Designing a minibinder against prephenate dehydrogenase

The target is prephenate dehydrogenase from Alteromonadaceae.

Target sequence: MLNILENIRQNLALAYEKAQECDQILDQLQQNGQGKFSAIFTDGFVTQATRFKPYVEEIAQDFYPYTQLSEAQQQQIEPQVLAAIVVKLEKVFSTQAKFQQSVSEAE

Starting binder sequence: MSEIIKELKKLMKRKLKEFEKKIKKKGGKNSKVREVYRKISSKINKKGIDEFDEEELIEIMLMLMEALNEIEEEEEEE

All structures and binding effects described here are computed predictions that only experiments could confirm.

The first variant carries the binder mutations I58V/L68I and is predicted to be tolerated, with no clear change in binding. Binder I58, in helix 3, rests against target I4, P79, L82 and A83, and the shorter valine keeps all but P79. Position 68 makes no lasting contact in either form. Without an improvement, the starting design remains the incumbent, the best design so far and the basis of the next variant.

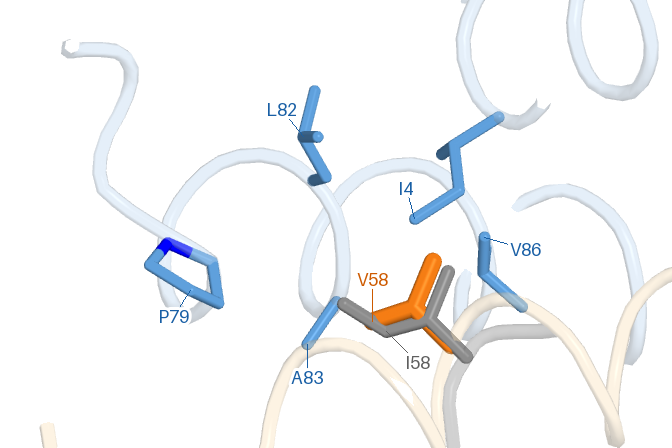
Binder I58V near target I4, P79, L82 and A83, with the old side chain gray, the new one orange and target residues blue. Here and below, any dashes link polar atoms that lie close in one sampled model; the discussion ignores those that don't recur across predictions.

I4M/I58H/M65L is predicted to be severely damaging. No reliable bound structure emerges, so contacts cannot be compared. A polar histidine ring may suit the nonpolar surroundings of binder position 58 poorly, although the other mutations could contribute.

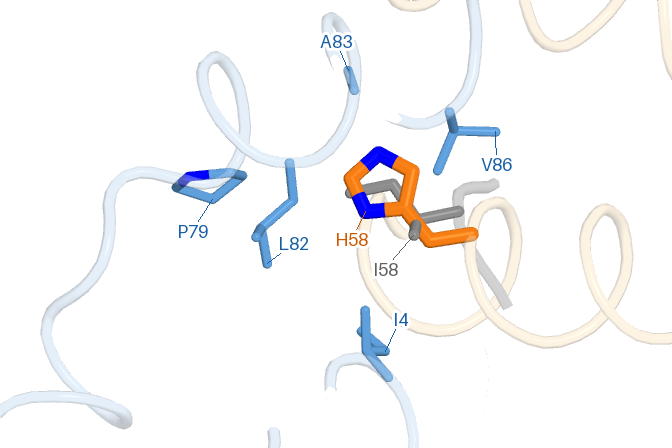
Binder I58H among target I4, P79, L82, A83 and V86.

L8F/L11M/E72S is expected to be a weaker binder. In helix 1, F8 meets target A83 and V86 where leucine met A83 and V87, while M11 adds target E90. S72 gives up a faint contact with target A97. Elsewhere, binder I4 loses target V87, binder M61 loses V86, and binder E7 loses its salt bridge to K91, suggesting that the new side chains disturb their neighbours' fit.

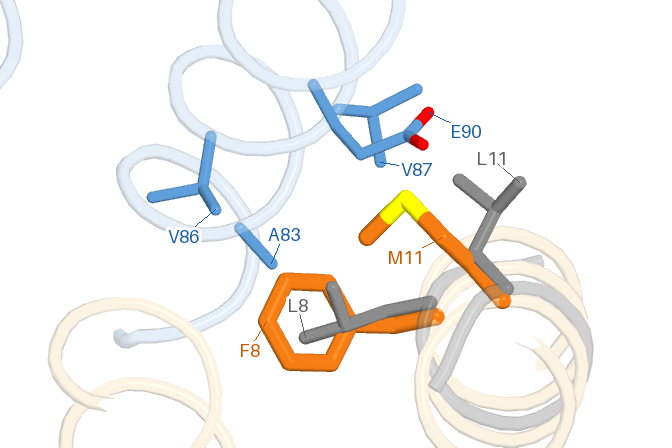
Binder L8F/L11M beside target A83, V86, V87 and E90.

I5E/M65L/N69Q is predicted to be tolerated. E5 loses target Q80, L65 keeps target E90 and F93 but not V86 or L89, and Q69 keeps target L14 and F93 but not K18. Binder E7 and L8 also lose contacts. In possible compensation, the backbone of binder L62 hydrogen bonds to target N11, and binder E76 forms a salt bridge with target K18. The incumbent stays.

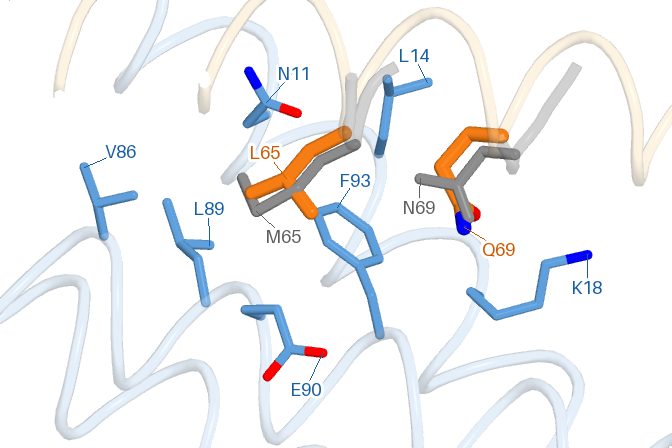
Binder M65L/N69Q with target L14, K18, V86, L89, E90 and F93.

With S2K/I58S, a much weaker binder is expected, and its placement on the target is uncertain. Binder S2 only grazes target Q80, so the likelier cause is the exchange of the well-packed I58 for a small, polar serine.

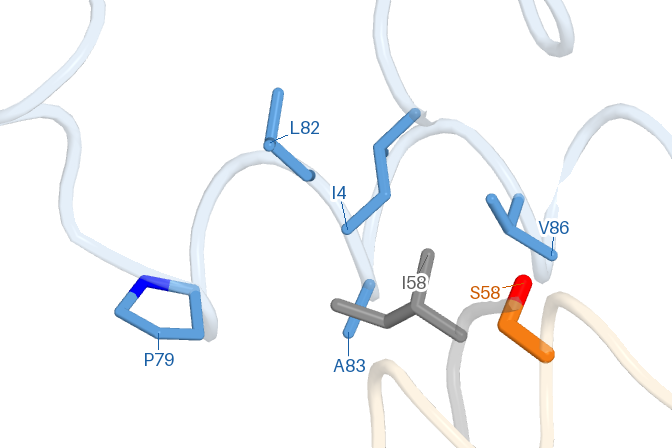
Binder I58S, superimposed on the incumbent's pose, near target I4, P79, L82 and A83.

L8Q/E55D/M61Y is predicted to be highly damaging and yields no dependable complex. In the incumbent, these positions touch target A83 and V87, target I4, and target V86 and E90, respectively. Added polarity, shorter reach or extra bulk could each spoil that packing.

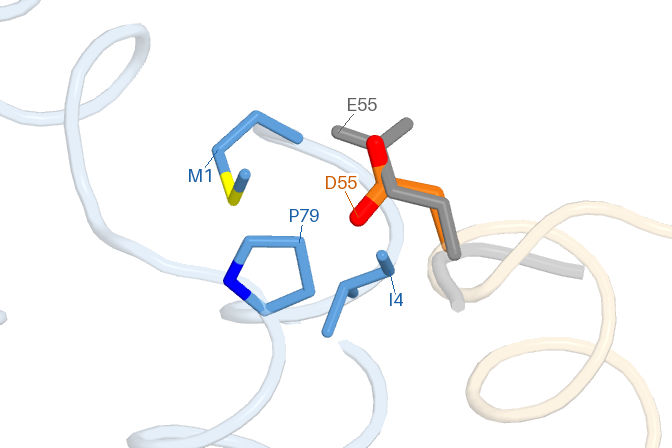
Binder E55D beside target M1, I4 and P79.

I40V/E59A/M65L is predicted to be tolerated, leaving the incumbent in place. Position 40, in helix 2, has no stable target contact, and A59 only brushes the target I4 that glutamate leaned against. L65 again keeps just target E90 and F93. The full reach of binder E59 and M65 therefore seems dispensable.

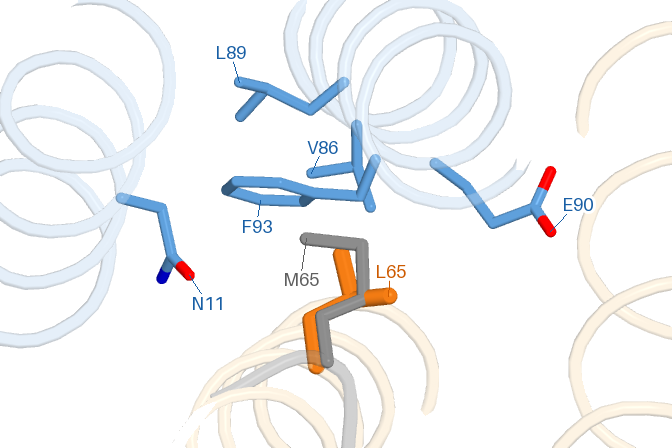
Binder M65L facing target V86, L89, E90 and F93.

L8S/E72M is expected to be a far weaker binder. Serine scarcely reaches target A83 and V87, which leucine covered, and the salt bridge from binder E7 to target K91 disappears. M72 sits more firmly against target A97, but this apparently cannot offset the lost hydrophobic packing in helix 1.

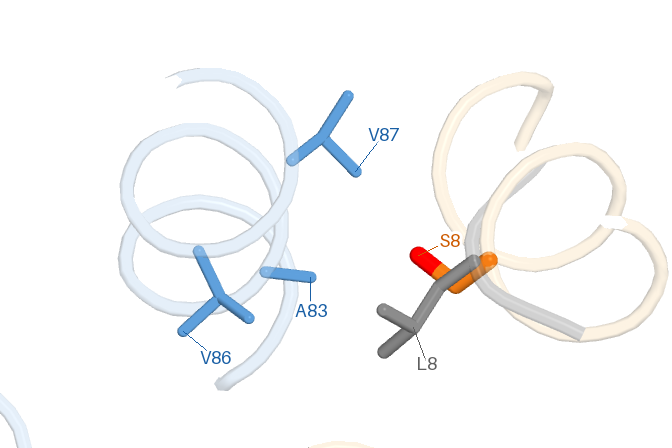
Binder L8S opposite target A83, V86 and V87.

The combination I4L/I58Q/E76L is predicted to be severely damaging. There is no trustworthy bound structure to inspect. Once more, however, a polar residue at binder position 58 accompanies a large loss, strengthening the inference that this site needs a nonpolar side chain.

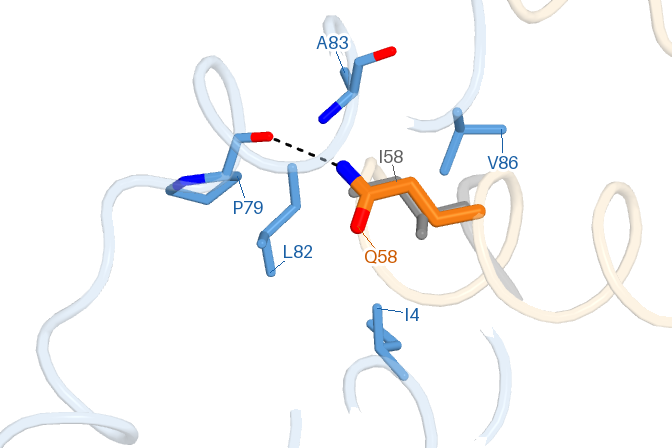
Binder I58Q among target I4, P79, L82, A83 and V86.

For E59P/E72D, the expectation is a weaker binder. The contacts do not explain this, since position 59 still touches target I4 and position 72 still grazes target A97. Proline lacks a backbone amide hydrogen and may destabilize helix 3.

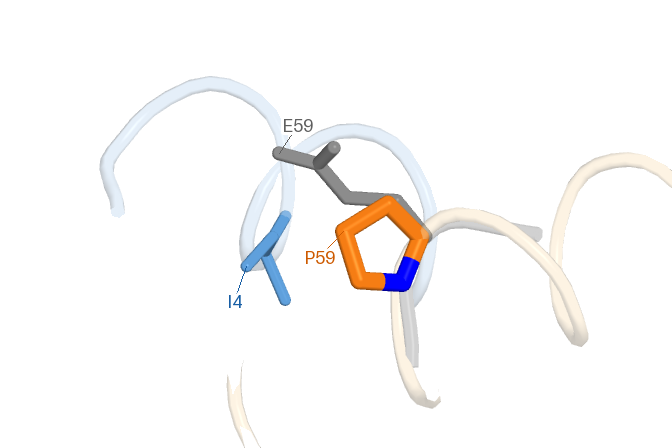
Binder E59P next to target I4.

E7P/L8K is predicted to be very damaging. P7 loses both the packing with target V87 and the salt bridge to target K91, while K8 retains only a glancing contact with target A83. Binder I4 also comes away from target Q80, A83 and A84. A helix breaker and a charge facing a nonpolar surface could both unseat helix 1.

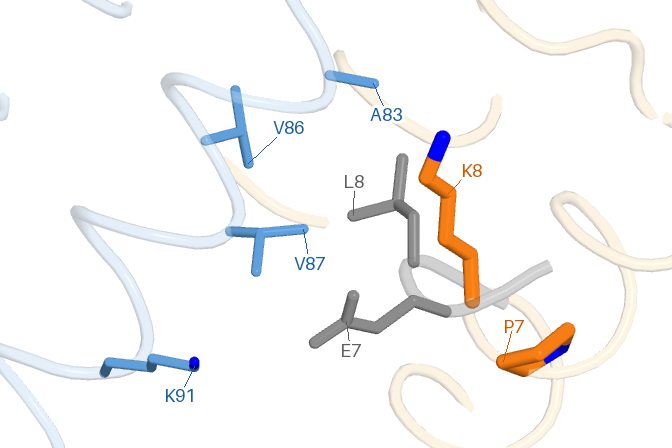
Binder E7P/L8K near target A83, V86, V87 and K91.

E7K/E66K/N69Q is predicted to be advantageous and becomes the incumbent. K7 keeps target V87 but gives up the K91 salt bridge. K66 hydrogen bonds to target Q10, whereas glutamate only skimmed target N11, and Q69 retains target L14 and F93. The bond from the binder L62 backbone to target N11 and the bridge from binder E76 to target K18 appear again. Both accompanied N69Q earlier without a net gain, so the lysines may matter, though neither is tested alone.

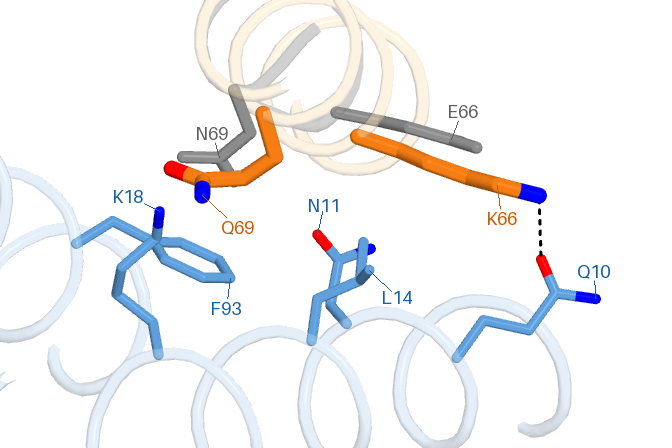
Binder E66K/N69Q with target Q10, N11, L14, K18 and F93.

On this new background, K15P/E54V is expected to be a much weaker binder. P15 loses the lysine's salt bridge to target E90 and hydrogen bond to target S94. V54, in helix 3, touches target P79 and Q80 without glutamate's hydrogen bond to Q80. Binder I4 loses much of its packing and binder K7 approaches the like-charged target K91, consistent with proline distorting helix 1.

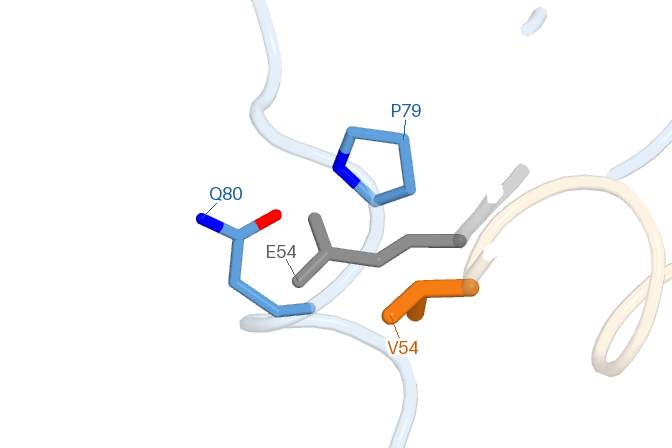
Binder E54V beside target P79 and Q80.

E54W/E76Y is predicted to be damaging. W54 spreads over target M1, P79 and L82 but drops the Q80 hydrogen bond. Y76 trades the salt bridge with target K18 for contact with target Q100 and a hydrogen bond to the Q101 backbone. Binder I58 loses target P79 and binder M65 loses target V86, so the large rings may gain contacts at the expense of existing ones.

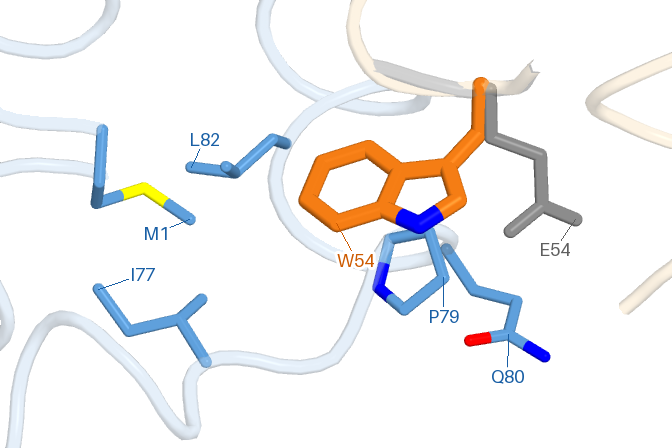
Binder E54W near target M1, P79, Q80 and L82.

K9R/M65L/Q69E is predicted to be tolerated but is not carried forward. Position 9 stays clear of the target, L65 again holds target E90 and F93, and E69 keeps target F93 while losing L14. The preserved packing around F93 may be sufficient here.

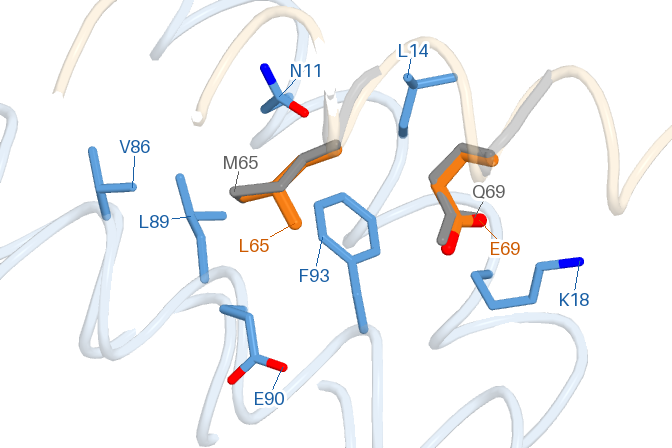
Binder M65L/Q69E with target L14, V86, L89, E90 and F93.

I58L/L62K is expected to be a far weaker binder, with no convincing bound arrangement. In the incumbent, binder L62 nestles among target I4, N7, I8, N11 and V86, where burying a charge would probably be costly. The altered branching at position 58 may also contribute.

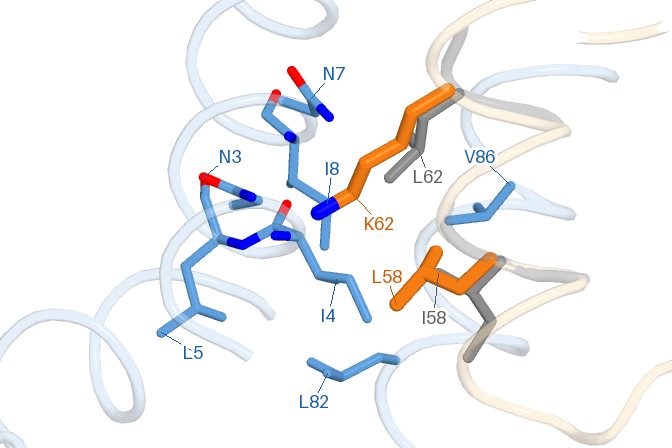
Binder I58L/L62K, superimposed on the incumbent's pose, near target I4, N7, I8, L82 and V86.

M1S/E54L is expected to be a stronger binder and takes over as the incumbent. L54 forgoes the hydrogen bond to target Q80 and lies against P79, Q80 and A83, plausibly extending the hydrophobic patch around binder I58. S1 lightly touches target Q80, where methionine had no lasting contact, so it may share the credit. The gain comes even though binder I4 loses target Q80 and A84, and binder L11 loses target V87.

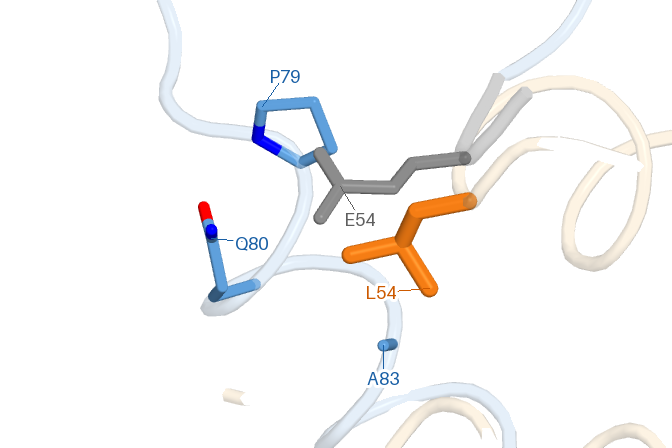
Binder E54L beside target P79, Q80 and A83.

I4L/K15R is predicted to be tolerated, and the incumbent is unchanged. Binder L4 keeps target A83 and adds Q80, while R15 preserves the packing and salt bridge with target E90. Both mutations conserve side-chain chemistry, which fits the neutral result.

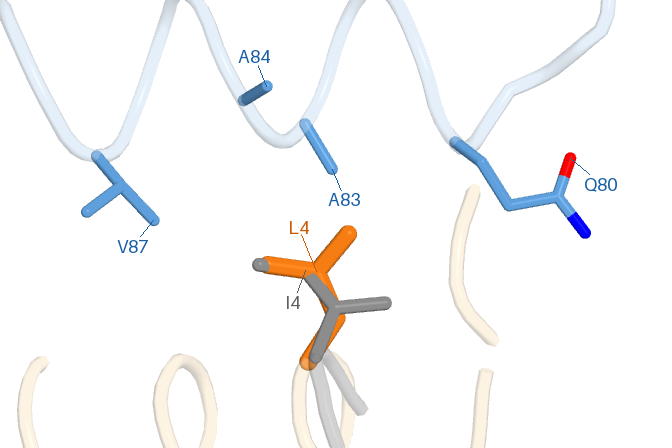
Binder I4L opposite target Q80, A83, A84 and V87.

K7L/I58F is predicted to be strongly damaging. L7 still touches target V87, and F58 keeps all of isoleucine's partners while adding target V86. However, binder L54 loses target Q80 and A83, and binder L11 loses target E90. The bulky ring may prop the interface apart, although K7L cannot be ruled out.

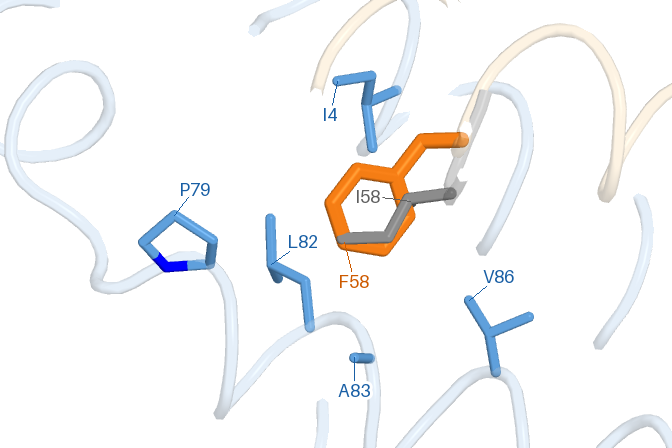
Binder I58F among target I4, P79, L82, A83 and V86.

The best design overall carries M1S/E7K/E54L/E66K/N69Q. It has a confidently modelled interface and is expected to be a stronger binder than the starting design.

Final binder sequence: SSEIIKKLKKLMKRKLKEFEKKIKKKGGKNSKVREVYRKISSKINKKGIDEFDLEELIEIMLMLMKALQEIEEEEEEE

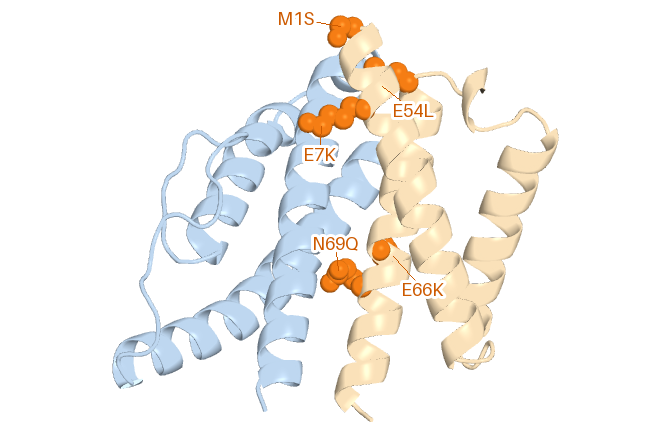
The final complex, with the target pale blue, the binder pale orange and side chains that differ from the start as orange spheres.

Against this target, the predictions favor a core of medium-sized aliphatic side chains on binder helices 1 and 3. Position 58 suits isoleucine or valine against target I4, L82 and A83. Leucine suits position 62 between target I4, I8 and V86, position 8 over target A83 and V87, and position 54 beside target P79. Position 65 accepts methionine or leucine against target F93.

Around this core, the favored binder has lysine or arginine at position 15 for target E90, K66 for target Q10, Q69 against target L14 and F93, and E76 for target K18. A salt bridge to target K91 appears unnecessary. Because every variant combines mutations, these preferences remain inferences. The predictions argue against polar or charged residues at binder positions 8, 58 and 62, aromatic rings at 8, 54 and 58, and proline within either contacting helix.